# Nanobody substitutions against a PqqD family protein

The target is a PqqD family protein from Thermodesulfobacteriota.

Target sequence: MLFRKKTPATPSPQDRRHALACIPVRNPEVEDEMQENGELRLSWPVEVRPWFQGVFKRFSLQQNAVITRKLQLDILGMTVWKLVDGEKSVGEIVTAFQELYQLEQREAEIAVTSFFKELGRRGLVAMRSPGE

Starting nanobody, numbered sequentially along the chain: EVQLVESGGGVVQPGGSLRLSCAASGSISNFDFMYWYRQAAGIERELIATINSYGITEYVDSVKGRFTISRDNSENTMYLQMNSLRAEDTGLYYCAAFIVRGLRYWRYWGQGTLVTVSS

Predicted starting complex, target first:
Amino acid sequence: MLFRKKTPATPSPQDRRHALACIPVRNPEVEDEMQENGELRLSWPVEVRPWFQGVFKRFSLQQNAVITRKLQLDILGMTVWKLVDGEKSVGEIVTAFQELYQLEQREAEIAVTSFFKELGRRGLVAMRSPGE
Amino acid sequence: EVQLVESGGGVVQPGGSLRLSCAASGSISNFDFMYWYRQAAGIERELIATINSYGITEYVDSVKGRFTISRDNSENTMYLQMNSLRAEDTGLYYCAAFIVRGLRYWRYWGQGTLVTVSS
């Protein structure tokens, strides 16, 4: 039996429509603070395993460390972050971003979705499906 | 910084063909979109063809079926094959690129290459 490796497929129109209909929701533990240079700093706690945790587990109870992660947003990131209100869909945020920066629709889509992918990877936002 | 240089423009008779090239400089591994625009005298620049990083293309109706956009990533070059040229295709042709990385985006423009369709 011959097994072939598949390359990643282009998202279907239904996948695109679903993604645009999702509603981003901020992680409630994120704090933001305007910086003197006009940029926005996000801060949030994360649990991390100590570097020696494998050895440590043999002799004592494991405890995870909590550290503060930080992310600095420039004007573009701050604009999108402020549009995340738990009510606007990704598509509505794309439209608002497109109008503010006079982008073509597809350009605004890729910029905003790239931003949300980065925030999602860091645990700063989650996506809520509409009508569920 | 990315620089884009168009070439291949010239004078051609109606019904003829031209192939435009857009060579990119610098360290470009993936553009999210590449474009061809054209500008006739006295008219605003018009987007005519788009190709994305997956190779998916889109065209305006006036060039659909006559023009073909393509890219050669190994040579960092995009092409526009123009067939069945008409006088209305006369204009300055620009390539452009749009790059998204993380939370930022950039747009780059070439300086243009002239296409004249005349009998």

All structures and outcomes here come from computer predictions, not from measurements.

## Round 1: Position 58

Which direction does predicted binding move with arginine in place of the binder's Glu58, in CDR2?

Result: Downward. Neither version is placed reliably on the target, so contacts cannot explain the cost of reversing this charge. The starting nanobody remains the current lead.

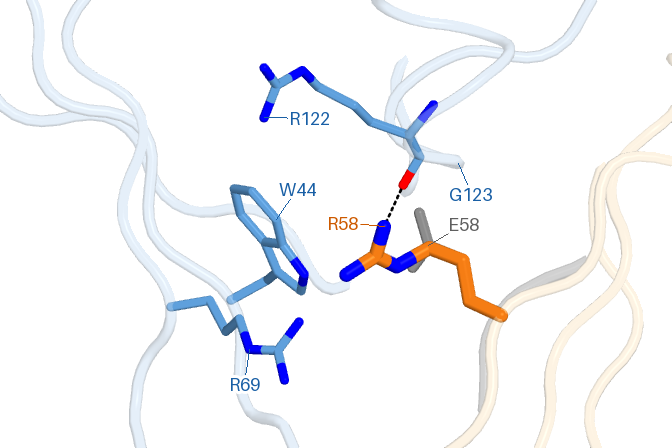
Arginine (orange) in place of Glu58 (gray), with the old binder overlaid on the new pose and target Trp44, Arg69, Arg122 and Gly123 in blue. Only one of the repeated predictions is pictured each time, with dashes for its possible hydrogen bonds; the text goes by what most predictions agree on, which may be fewer bonds.

## Round 2: Position 105

Please excuse the basic question, but what does phenylalanine in place of the binder's Tyr105, in CDR3, do to predicted affinity?

Result: Raises it greatly. The nanobody now takes a well-defined position, with Phe105 against target Tyr101 and Leu103. Only a hydroxyl is removed, which may suit these largely nonpolar neighbours. This variant becomes the current lead.

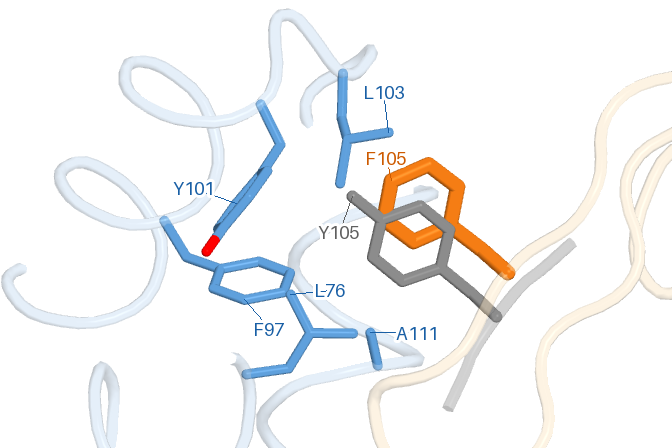
Phenylalanine in place of Tyr105, with target Leu76, Phe97, Tyr101, Leu103 and Ala111.

## Round 3: Position 103

Would phenylalanine in place of the binder's Leu103, in CDR3, make the binder better?

Result: Probably not; predicted binding looks about the same. Leucine touches target Leu76, Val80, Phe97, Ala111, Val112 and Phe115, whereas phenylalanine meets Leu71, Leu73, Phe115, Glu118 and Leu119. Trading one mostly hydrophobic patch for another seems to bring no net gain, and leucine stays.

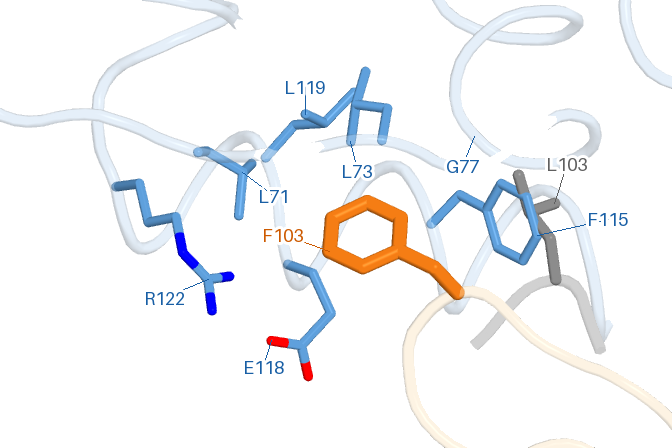
Phenylalanine in place of Leu103, with target Leu71, Leu73, Phe115, Glu118 and Leu119.

## Round 4: Position 102

Does the variant with isoleucine in place of the binder's Gly102, in CDR3, represent an improvement in predicted binding?

Result: No, a large regression. Glycine only grazes target Ala111 and Ser114, and with isoleucine the binder's placement becomes uncertain. A branched side chain may crowd this helical surface or restrict a bend in the loop. Glycine is kept.

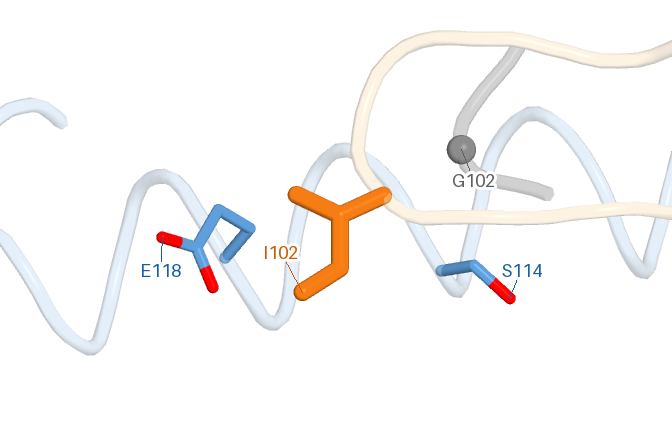
Isoleucine in place of Gly102, with target Ser114 and Glu118.

## Round 5: Position 98

Which way does modelled binding move with aspartate in place of the binder's Phe98, in CDR3?

Result: Sharply downward. Phe98 rests against target Leu103 and Glu107, while the variant finds no dependable fit. Aspartate probably both removes packing surface and brings a negative charge near Glu107. The current lead is unchanged.

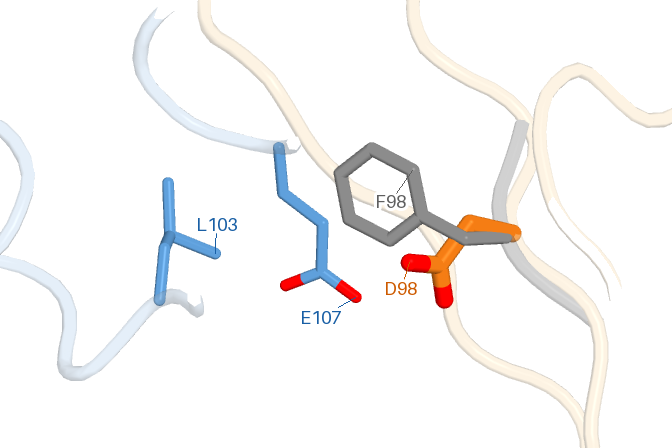
Aspartate in place of Phe98, overlaid on the earlier pose, with target Leu103 and Glu107.

## Round 6: Position 35

What does phenylalanine in place of the binder's Tyr35, in CDR1, do to expected affinity?

Result: Reduces it greatly. Tyr35 hydrogen-bonds to target Glu107, and without its hydroxyl no convincing complex emerges. That bond appears to be an anchor that the bare ring cannot supply, so tyrosine stays.

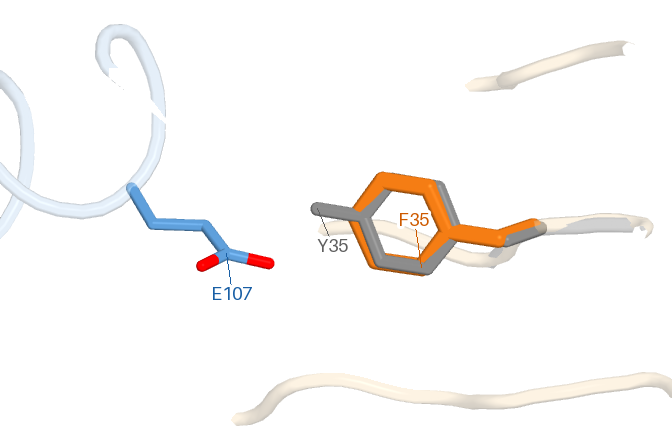
Phenylalanine in place of Tyr35, overlaid on the earlier pose, with target Glu107.

## Round 7: Position 58

Would tyrosine in place of the binder's Glu58 make a better design?

Result: Probably not; predicted binding looks worse. In the current lead, Glu58 forms a salt bridge with target Arg106, while tyrosine makes no consistent contact. Losing the charge pair is the likely cost, and glutamate is retained.

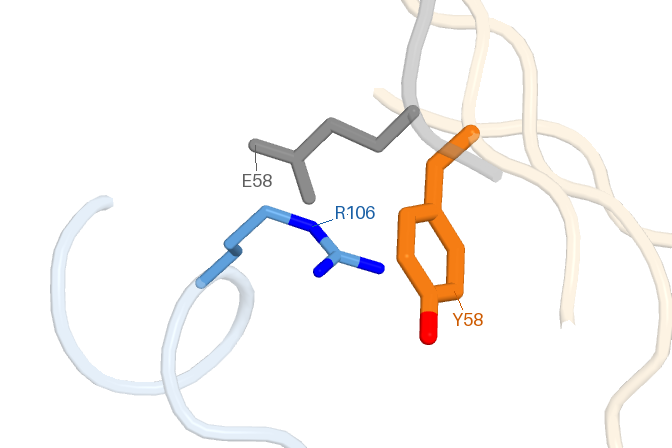
Tyrosine in place of Glu58, with target Arg106.

## Round 8: Position 107

Is methionine in place of the binder's Arg107, in CDR3, an improvement in computed binding?

Result: No, a large regression. The arginine forms a salt bridge with target Glu107. Methionine is long but uncharged, and the variant has no clear placement, suggesting that the positive charge matters. Arginine stays.

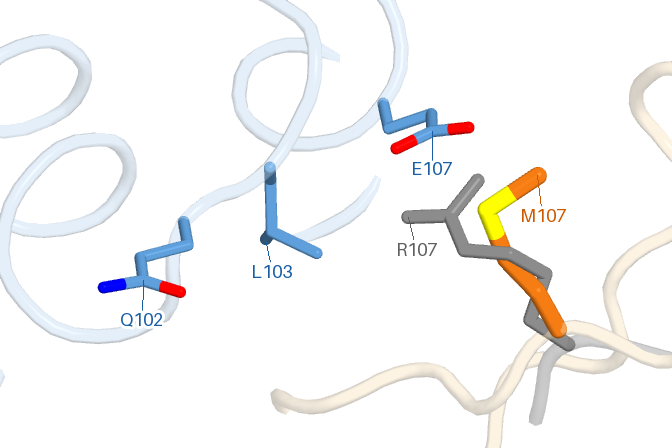
Methionine in place of Arg107, overlaid on the earlier pose, with target Gln102, Leu103 and Glu107.

## Round 9: Position 33

Which direction does predicted binding move with leucine in place of the binder's Phe33, in CDR1?

Result: Upward. Phenylalanine lies against target Arg106, Glu107 and Ile110, and leucine keeps only Arg106 and Ile110. Elsewhere, binder Tyr37 gains a hydrogen bond to target Glu104, binder Leu47 meets that same glutamate, and binder Val100 reaches target Ser114. The smaller side chain may let the surrounding surface settle closer. This variant becomes the current lead.

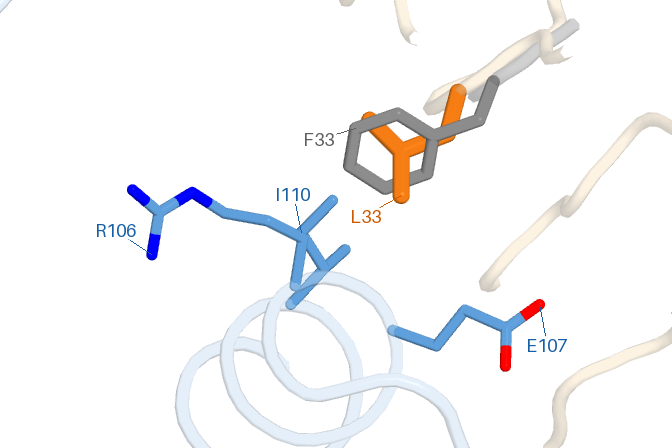
Leucine in place of Phe33, with target Arg106, Glu107 and Ile110.

## Round 10: Position 98

What does arginine in place of the binder's Phe98 do to predicted affinity?

Result: Reduces it steeply. The ring now sits against target Glu107 and Ala111, and arginine leaves the complex poorly defined. Although its charge complements Glu107, the site seems to need a flat, nonpolar surface. Phenylalanine is kept.

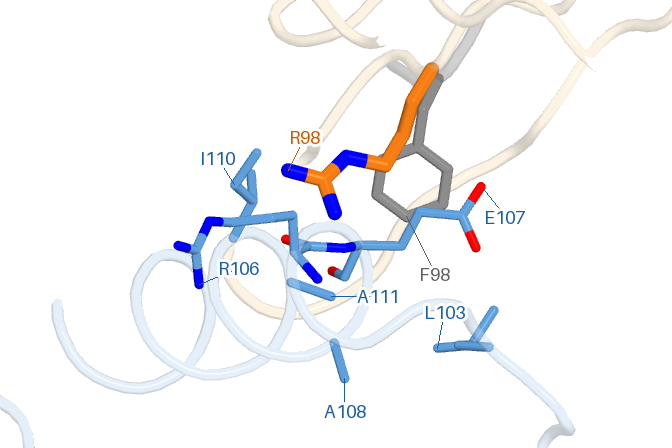
Arginine in place of Phe98, overlaid on the earlier pose, with target Leu103, Glu107, Ile110 and Ala111.

## Round 11: Position 103

Would phenylalanine in place of the binder's Leu103 make it better, now that it carries Leu33?

Result: Probably, yes; predicted binding improves. In this background, leucine touches only target Phe115 and Glu118. Phenylalanine keeps these and adds Leu71, Leu73, Gly77 and Leu119, spanning strand and helix residues.

The same substitution makes little difference in round 3, perhaps because leucine is already well packed there. A substitution's value can thus depend on the rest of the binder. Phe103 joins the current lead.

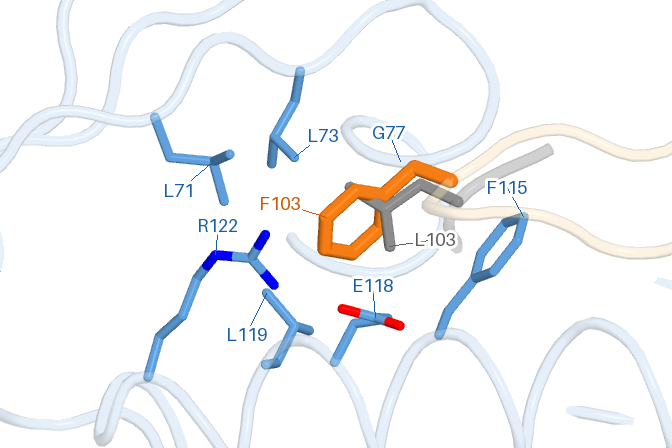
Phenylalanine in place of Leu103, with target Leu71, Leu73, Gly77, Phe115, Glu118 and Leu119.

## Round 12: Position 105

Does the variant with tyrosine in place of the binder's Phe105 represent an improvement in modelled binding?

Result: No; it is about level. Both rings nestle against target Leu76, Phe97 and Leu103. These contacts do not explain why the hydroxyl matters so much in round 2, though the interface may now be secure enough to tolerate it. Phe105 stays.

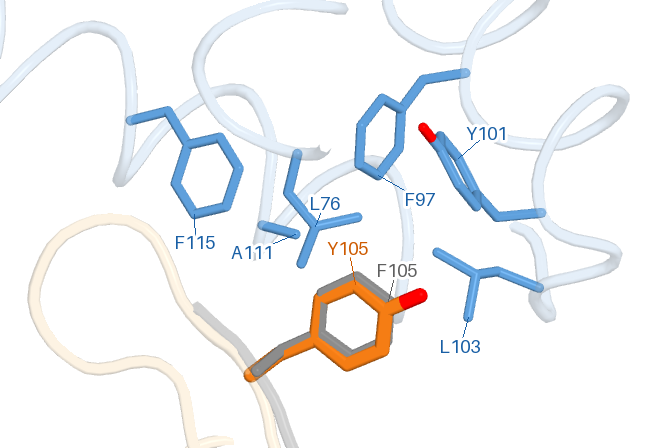
Tyrosine in place of Phe105, with target Leu76, Phe97, Tyr101 and Leu103.

## Round 13: Position 103

Which way does computed binding move with tyrosine in place of the binder's Phe103?

Result: Downward. Tyrosine keeps most of the ring's contacts and adds a hydrogen bond to target Arg122. However, it loses target Leu119, and binder Val100 parts from target Ser114. The new bond apparently fails to repay the lost packing, and phenylalanine is retained.

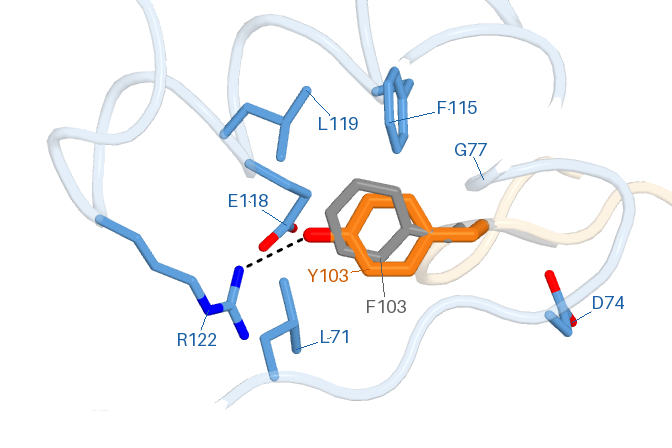
Tyrosine in place of Phe103, with target Leu71, Phe115, Glu118, Leu119 and Arg122.

## Round 14: Position 98

Pardon the simple question, but what does glutamate in place of the binder's Phe98 do to expected affinity?

Result: Reduces it greatly. Packing against target Glu107 and Ala111 gives way to an uncertain arrangement. Aspartate, arginine and glutamate all fare badly here, which points to the missing ring or the burial of either charge. The current lead stands.

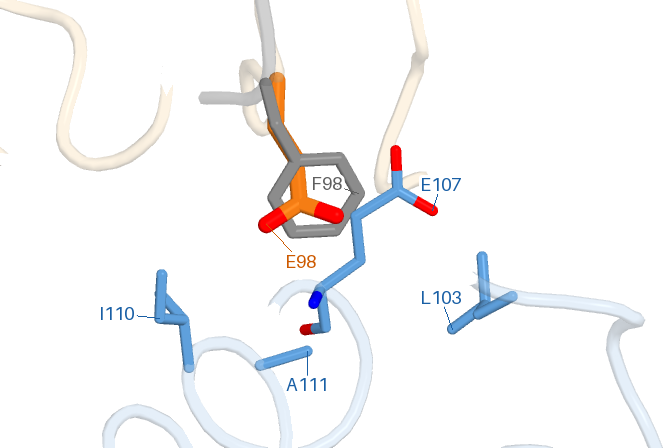
Glutamate in place of Phe98, overlaid on the earlier pose, with target Leu103, Glu107, Ile110 and Ala111.

## Round 15: Position 103

Would glutamate in place of the binder's Phe103 make the design better?

Result: Probably not; predicted binding looks far worse, and the nanobody no longer docks reliably. The ring's site, lined by target Leu71, Leu73, Phe115 and Leu119, is probably too oily for a carboxylate, and target Glu118 may repel it. Phenylalanine stays.

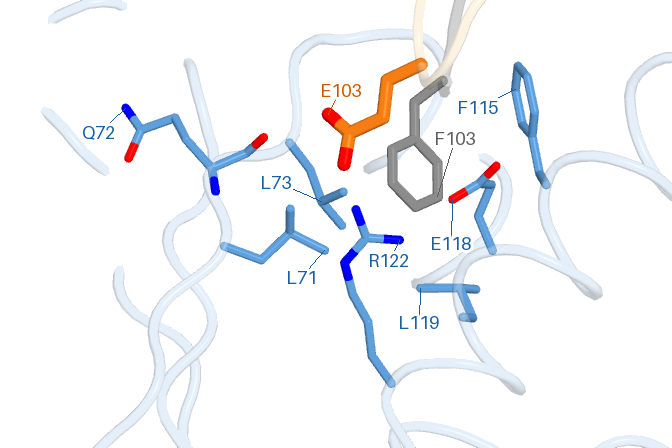
Glutamate in place of Phe103, overlaid on the earlier pose, with target Leu71, Leu73, Phe115, Glu118 and Leu119.

## Round 16: Position 104

Is lysine in place of the binder's Arg104, in CDR3, an improvement in predicted binding?

Result: No; it is neither clearly better nor worse. Both form a salt bridge with Asp74 in a target loop, so either positive side chain seems adequate. The current lead keeps arginine.

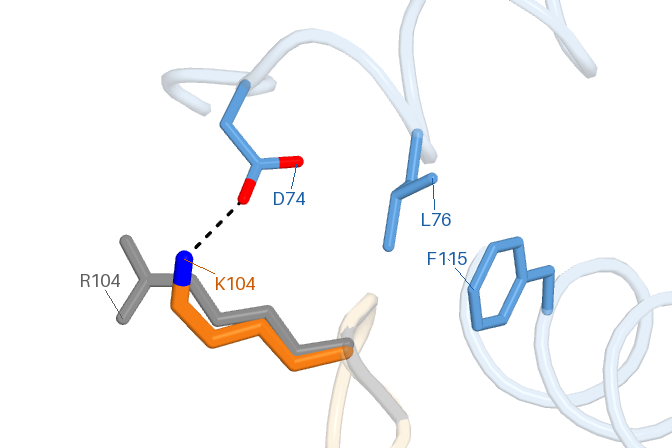
Lysine in place of Arg104, with target Asp74, Leu76 and Phe115.

## What does this target want from a binder?

The best design overall comes from round 11. It differs from the start at Leu33, Phe103 and Phe105, and is predicted to bind far better.

Final sequence: EVQLVESGGGVVQPGGSLRLSCAASGSISNFDLMYWYRQAAGIERELIATINSYGITEYVDSVKGRFTISRDNSENTMYLQMNSLRAEDTGLYYCAAFIVRGFRFWRYWGQGTLVTVSS

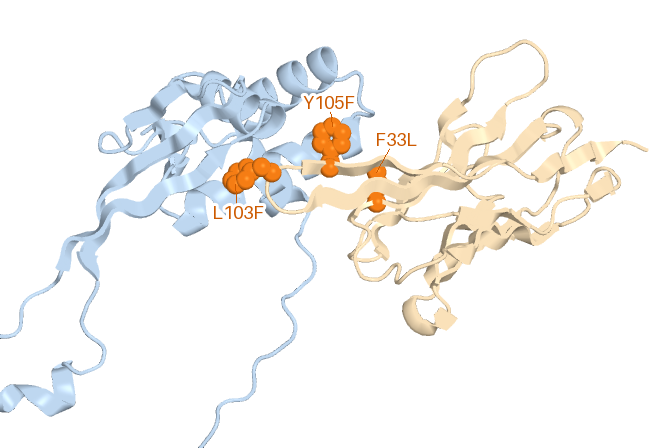
The final complex, with the target pale blue, the binder pale orange and the side chains that differ from the start as orange spheres.

The predictions favor aromatic packing from CDR3. Binder Phe98 covers target Glu107 and Ala111, binder Phe103 occupies the patch around target Leu71, Leu73, Phe115 and Leu119, and binder Phe105 meets target Leu76, Phe97 and Leu103. Tyrosine also serves at 105 once Leu33 and Phe103 are present.

They also favor matched polar partners. Target Glu107 takes a hydroxyl from binder Tyr35 and a positive charge from binder Arg107. Target Arg106 pairs with binder Glu58, target Glu104 with the framework's Tyr37, and target Asp74 with arginine or lysine at binder position 104. Beside target Arg106 and Ile110, leucine suits binder position 33 better than phenylalanine.

On the binder, the predictions argue against charge at 98, glutamate or tyrosine at 103, a bulky residue such as isoleucine in place of Gly102, and giving up the polar contacts at 35, 58 and 107.